Biochemist: The target is a PemK-like protein from Halobacteria, with this sequence: MTWYFQGSLVFADVPTGAHTNPRPVVVISDAERPYLEEEATVVCLGTKADDRYGHSTPVLPNDVITNAHLKKTTYVLPWAIYTIPLSSIDDTLPQGRLTDEGMELIADAVDDMIRP

The starting design is a 64-residue minibinder: MEGLSWREKLASVLRRIERLTEEVSRPTPPGFETFYQFILEWDEAAGGYIVVAIKRIVLPRKPR

The predicted pose of the binder on its target:
Amino acid sequence: MTWYFQGSLVFADVPTGAHTNPRPVVVISDAERPYLEEEATVVCLGTKADDRYGHSTPVLPNDVITNAHLKKTTYVLPWAIYTIPLSSIDDTLPQGRLTDEGMELIADAVDDMIRP
Amino acid sequence: MEGLSWREKLASVLRRIERLTEEVSRPTPPGFETFYQFILEWDEAAGGYIVVAIKRIVLPRKPR
């Protein structure tokens, strides 16, 4: 079983529409959760800015991503949170890791939109 | 500010996600995969969206 740390950037088949193609997601779950070791909680990324909930979708720039490079301008979609099975992750596609600055961008977007 | 890490900012959302998931989690049938989508709803008292529900999505496993 491959483990994914908080801040992992992977491509996964997330059921967000009529067609399911792998899309980039950022793992936000803590790897120390034993009930979920076969699952990860992720925030989806997209290639279009989206203000569906009246909140900005900030850019996730490549300079906060290590070991991978996203070809298109990529946005954080803080409303698109899923728990996904690890088997949905396509390990034939690029995988990377966000810097602390990148994870601050994720966390700020989520915190700005979603209250506890 | 410097005392607040991204982990701390995410922790409360993650705790709520865990709590909701535990209430509805069930074994996945063989040959299938289970996804959970977290449903948001505006809450006037909170001044923002909160996670109010989970949609459990069970799909056939794709070959890899």

Where does it sit?

Structural biologist: The binder's helix lies across target I28 and the target helix running from D100 to M113. Its first strand pairs with the target strand at I81 and T83, and its second runs along the target's tail, from M113 onward. These structures, and every change in binding we discuss, come from computation rather than measurement.

Biochemist: Each trial is compared with the best design so far, the parent sequence. The first edit is W6K, in the binder's helix. W6 touches target Q6, D100, M103 and E104, and hydrogen-bonds to D100. How would you summarise the consequence for binding?

Structural biologist: Enhanced binding is predicted, so W6K is carried forward. The lysine rests against target A107 and takes over a salt bridge to target D108 from binder K9. Binder R7 now reaches target D100, M103 and E104, while binder L10 loses target I28. A positive side chain probably suits this acidic helix, though the rearranged neighbours may contribute.

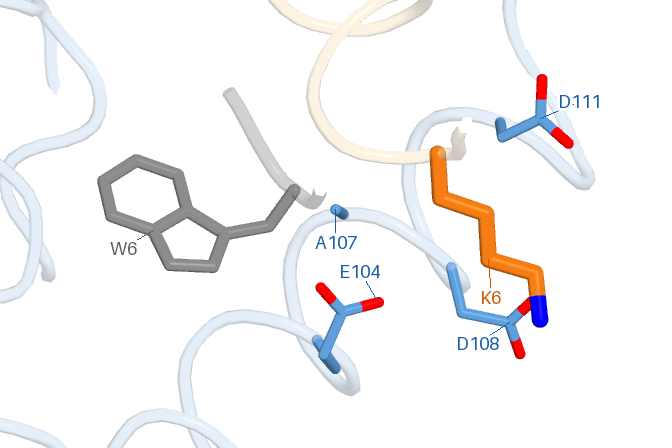
W6K near target E104, A107, D108 and D111, with the old binder laid onto the new pose, the old side chain gray, the new one orange and target residues blue. In every panel, a dashed line is a polar contact in that particular model; some don't hold up in repeat predictions, and the text doesn't count them.

Biochemist: Farther along the binder's helix, L14 touches target I28. Would L14A tighten or loosen the grip?

Structural biologist: Loosen it, by the prediction, so leucine stays. Alanine still contacts target I28 and adds S29 and T41, but a methyl group buries little surface. The likely cost is lost hydrophobic bulk, which touching more residues does not replace.

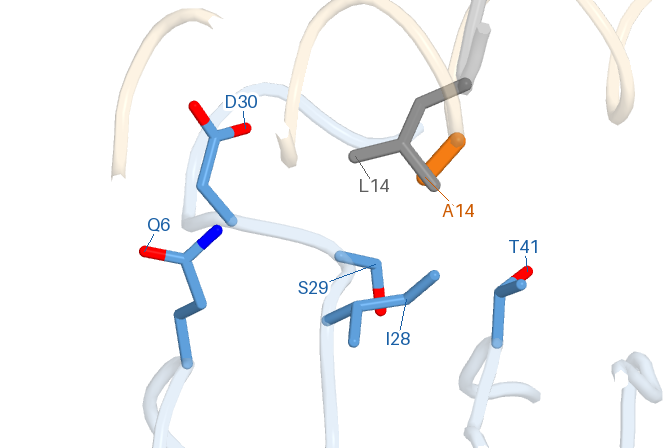
L14A beside target I28, S29 and T41.

Biochemist: Binder S12, also helical, lies against the target's last residue, P116. What's S12L likely to do to binding?

Structural biologist: Likely enhance it, as modelled, and the parent sequence becomes W6K+S12L. Leucine meets the same proline, so no new partner explains the gain. It may cover the nonpolar ring better, and it generally favors a helix more than serine does.

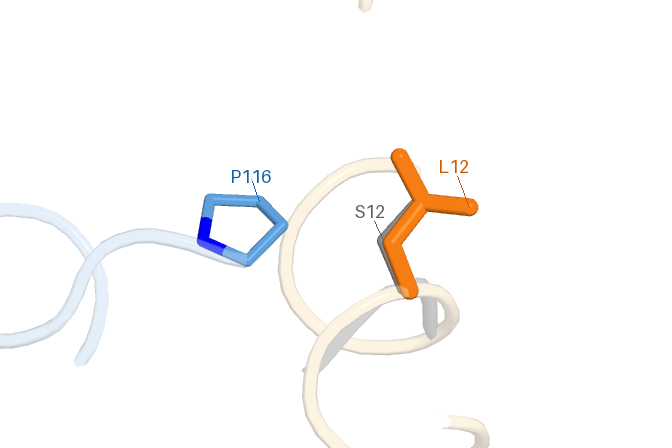
S12L beside target P116.

Biochemist: E18, in the binder's helix, touches target R33 and P34 and sits near the like charge of target D30. What is the expected affinity change for E18L?

Structural biologist: None to speak of, and the edit is not kept. Leucine retains the contacts with R33 and P34. Removing the charge may relieve repulsion from D30 while giving up attraction to R33, leaving the balance unchanged.

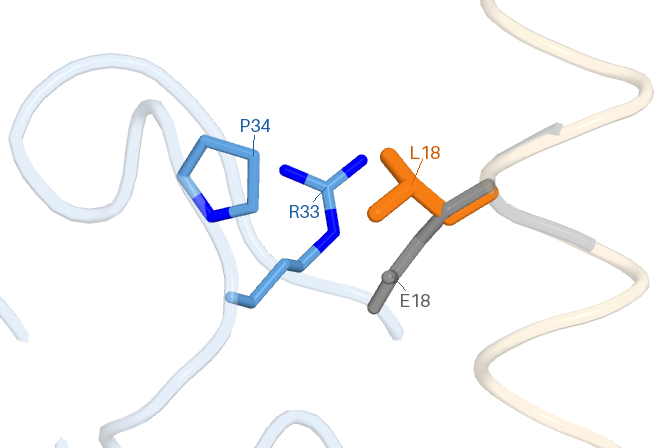
E18L with target R33 and P34.

Biochemist: On the binder's first strand, F38 contacts target T41, I81, Y82 and T83. If the parent sequence acquires F38A, which direction would binding move?

Structural biologist: Upward, the prediction says, making the parent sequence W6K+S12L+F38A. Alanine touches only target I81 and makes a backbone hydrogen bond with it, a bond also present in the starting design. Binder E33 gains contact with target S88, and binder F35 with target D13. Perhaps removing the bulky ring lets the paired strands settle together more easily.

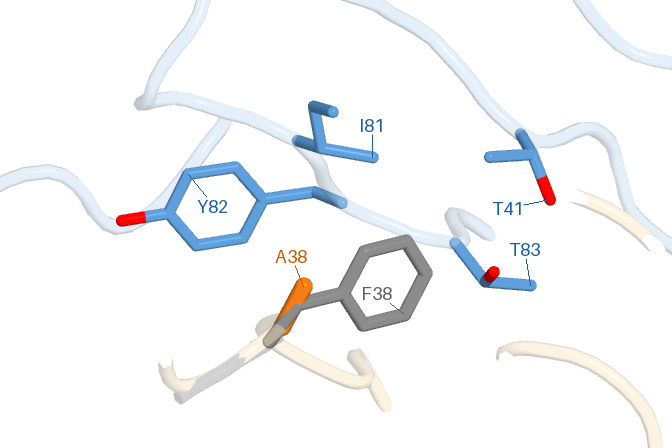
F38A among target T41, I81, Y82 and T83.

Biochemist: Back in the helix, binder V13 rests on target I114 and P116. Sum up what V13I means for binding.

Structural biologist: Unaltered binding is expected, so valine remains. Isoleucine keeps both partners and adds target R115, while binder K9 reaches target P116. Valine seems to supply enough nonpolar surface already.

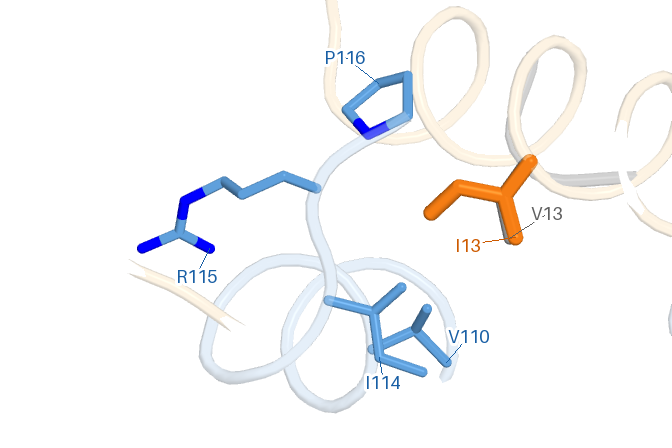
V13I near target V110, I114, R115 and P116.

Biochemist: Q37, on the binder's first strand, leans on target Y82 and hydrogen-bonds to it. Would Q37E tighten or loosen the hold?

Structural biologist: Neither, in the prediction, and the parent sequence stands. Glutamate makes the same contact and hydrogen bond. The two side chains are similar in shape and both can accept a bond from tyrosine, which may be all that matters here.

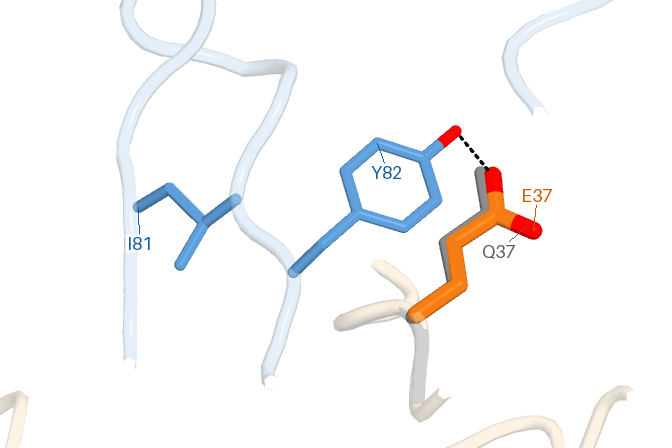
Q37E beside target I81 and Y82.

Biochemist: On the second strand, binder Y49 sits against target Y53, H55 and M113, and its backbone pairs with target M113 and R115. What's Y49D likely to do?

Structural biologist: Greatly diminish predicted binding, so tyrosine stays. The variant cannot be placed on the target with confidence, which leaves its contacts unknown. My inference is that a short, charged aspartate cannot replace the ring's broad packing surface, and that this packing helps anchor the strand.

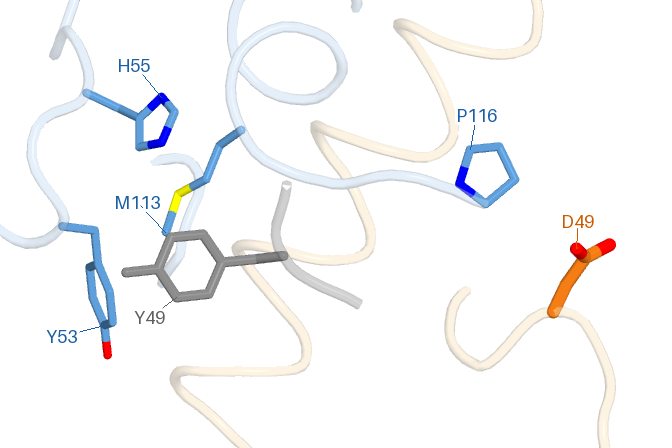
Y49D laid onto the earlier design's pose, with target Y53, H55, M113 and P116.

Biochemist: Next door, binder G48 only grazes target M113 and R115. What affinity change is expected for G48K?

Structural biologist: Essentially none is expected, and glycine is retained. Lysine forms a salt bridge with target D111, hydrogen-bonds to its backbone, and touches target M113, I114 and R115. However, binder G47 loses its backbone hydrogen bond to R115. That loss, with the cost of desolvating and ordering a lysine, could cancel the gains.

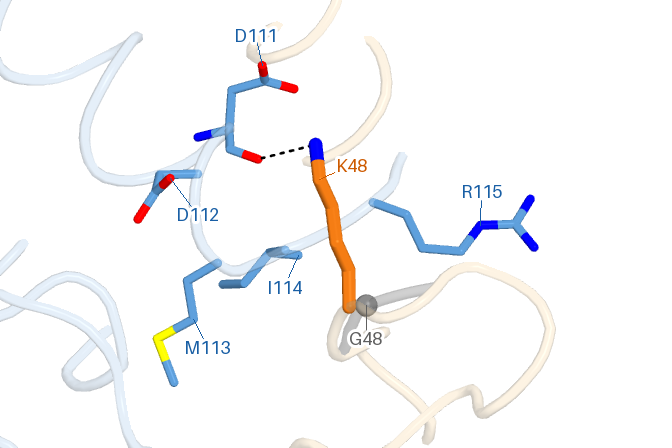
G48K alongside target D111 through R115.

Biochemist: F35, on the binder's first strand, contacts target D13, P15, I84, P85 and S88. Suppose the parent sequence acquires F35T. Which way does binding move?

Structural biologist: Probably nowhere; the prediction stays flat and the edit is left out. Threonine touches just target P15 and Y82, and binder E33 loses its hold on target S88. The contacts do not explain why so much can be shed at no apparent cost.

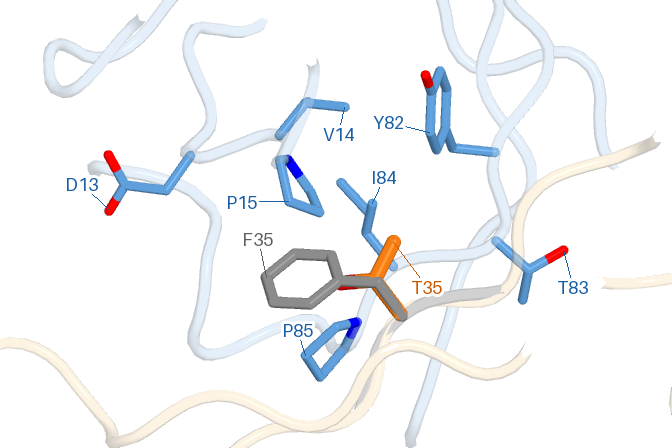
F35T near target D13, P15, Y82, I84 and P85.

Biochemist: In the helix, binder R7 forms salt bridges with target D100 and E104, hydrogen-bonds to the D100 backbone and touches target M103. What is the binding consequence of R7Y, in brief?

Structural biologist: Unaltered binding, as computed, so arginine remains. Tyrosine lies against target M103, E104 and A107 and hydrogen-bonds to the E104 backbone. The salt bridges may be worth little overall, as is common where water competes for the charges.

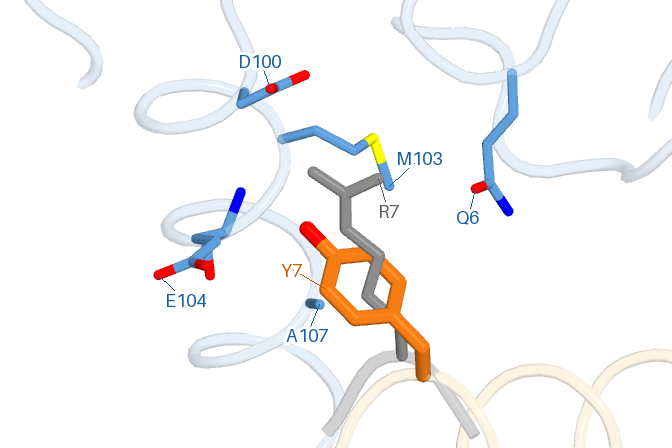
R7Y with target Q6, D100, M103, E104 and A107.

Biochemist: Binder L14 now touches target I28 and T41. Would L14V make the grip tighter or looser?

Structural biologist: Likely neither, by the prediction, and the parent sequence is unchanged. Valine contacts target I28 and S29, and binder I17 picks up target I81. A branched hydrophobic side chain apparently preserves enough of the bulk that alanine lacks.

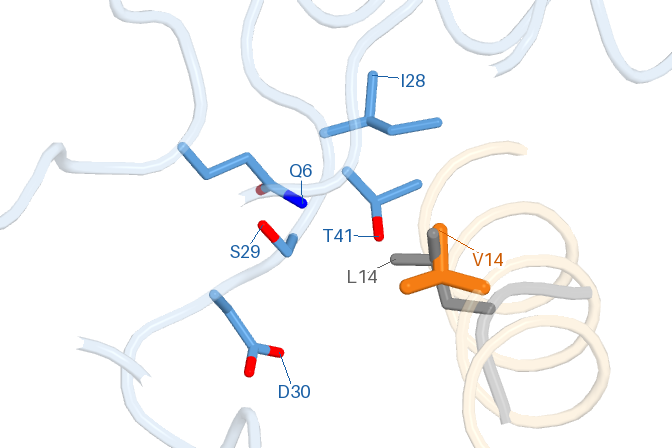
L14V beside target I28, S29 and T41.

Biochemist: Take that same leucine, against target I28 and T41. What's L14R likely to do to binding?

Structural biologist: Diminish it sharply, as modelled, so the edit is dropped. Arginine finds no stable contact with the target. Along the helix, binder K6 loses target D111, and binder R7 loses its bond to the target D100 backbone and its salt bridge to target E104. A long, charged side chain probably fits this largely nonpolar spot poorly and disturbs how the helix sits.

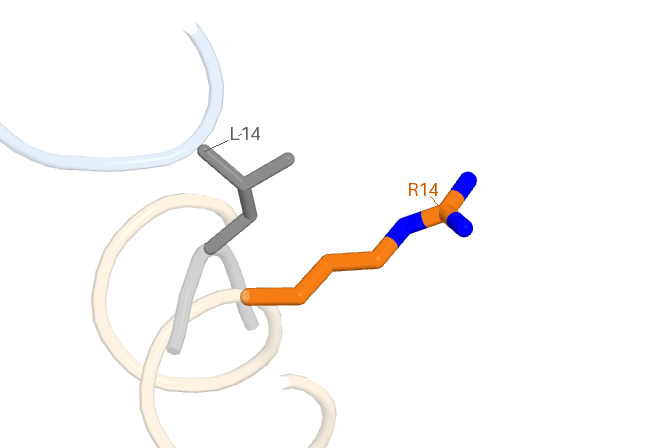
Close-up of L14R, with the old binder laid onto the new pose.

Biochemist: I50, on the binder's second strand, lies against target R115. What is the expected change in affinity with I50Y?

Structural biologist: Nothing appreciable is predicted, so isoleucine stays. Tyrosine keeps R115 and adds target P116, while binder A46 loses contact with R115. The larger ring may simply redistribute packing around the target's tail.

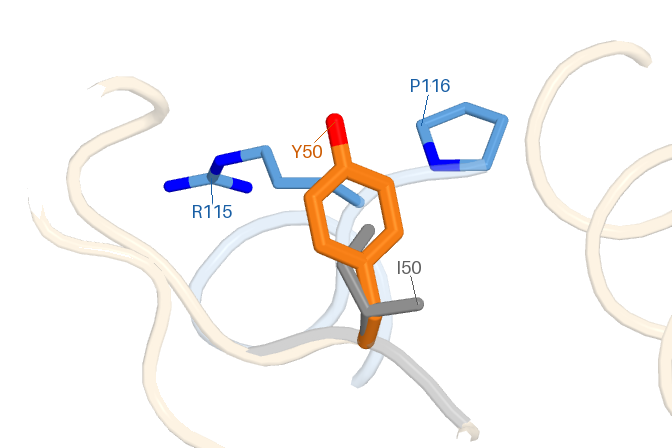
I50Y beside target R115 and P116.

Biochemist: Return to binder F35, with its contacts to target D13, P15, I84, P85 and S88. If the parent sequence takes on F35V, where would binding go?

Structural biologist: It is predicted to stay level, and phenylalanine is kept. Valine touches target P15, Y82 and I84, and binder E33 trades its bond to the target S88 backbone for another hydrogen bond to that serine. Together with threonine, this suggests the position does not need an aromatic ring.

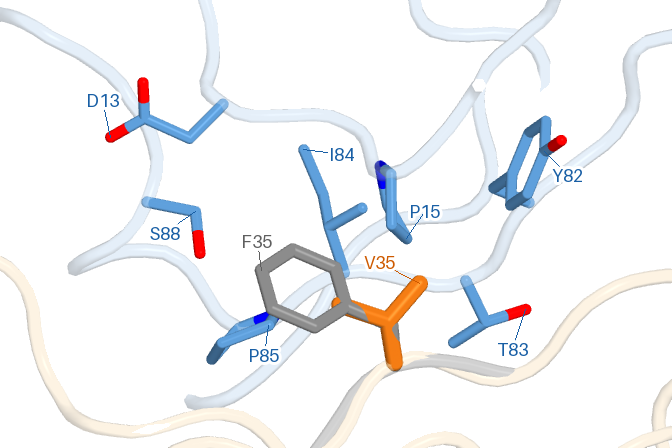
F35V near target D13, P15, Y82, I84, P85 and S88.

Biochemist: Binder R7, again, bridges to target D100 and E104 and rests on target M103. Summarise the effect of R7P on binding.

Structural biologist: No real change is predicted, and the edit is not adopted. Proline makes no lasting target contact, binder K6 loses target A107, and binder L10 loses target I28. This supports the idea that position 7 contributes little. Proline usually disrupts helices, but it may be tolerated this near the start of one.

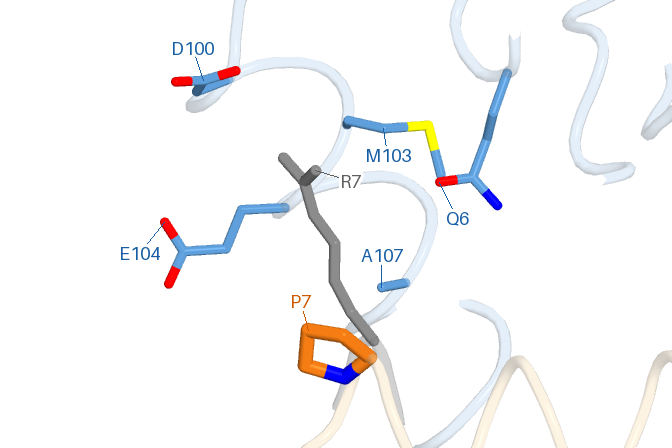
R7P with target Q6, D100, M103, E104 and A107.

Biochemist: Which variant ranks highest overall?

Structural biologist: W6K+S12L+F38A, which is predicted to bind far better than the starting design and has a confidently modelled interface. Its sequence is: MEGLSKREKLALVLRRIERLTEEVSRPTPPGFETFYQAILEWDEAAGGYIVVAIKRIVLPRKPR

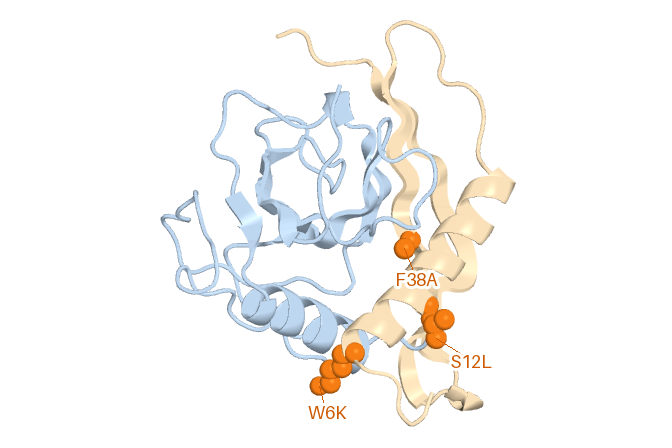
The whole final complex, with the target pale blue, the binder pale orange and the side chains of W6K+S12L+F38A as orange spheres.

Biochemist: So what does this target want from a binder?

Structural biologist: The predictions favor two anchors. One is tyrosine at binder position 49, against target Y53, H55 and M113, although aspartate is the only alternative tried. The other is a branched hydrophobic residue, leucine or valine, at binder position 14 against target I28.

Around them, they favor lysine at binder position 6 facing target D108, leucine at 12 over target P116, and a small alanine at 38, where the backbone pairs with target I81. Binder positions 7 and 35 tolerate quite different side chains, and the edits tried at 13, 18, 37, 48 and 50 make little predicted difference.

They argue against aspartate at binder position 49 and arginine at 14, both of which put charge in place of packing, and against trimming position 14 to alanine. They also warn against judging an edit by how much it touches: G48K adds contacts for no predicted gain, while F38A gives some up and improves predicted binding.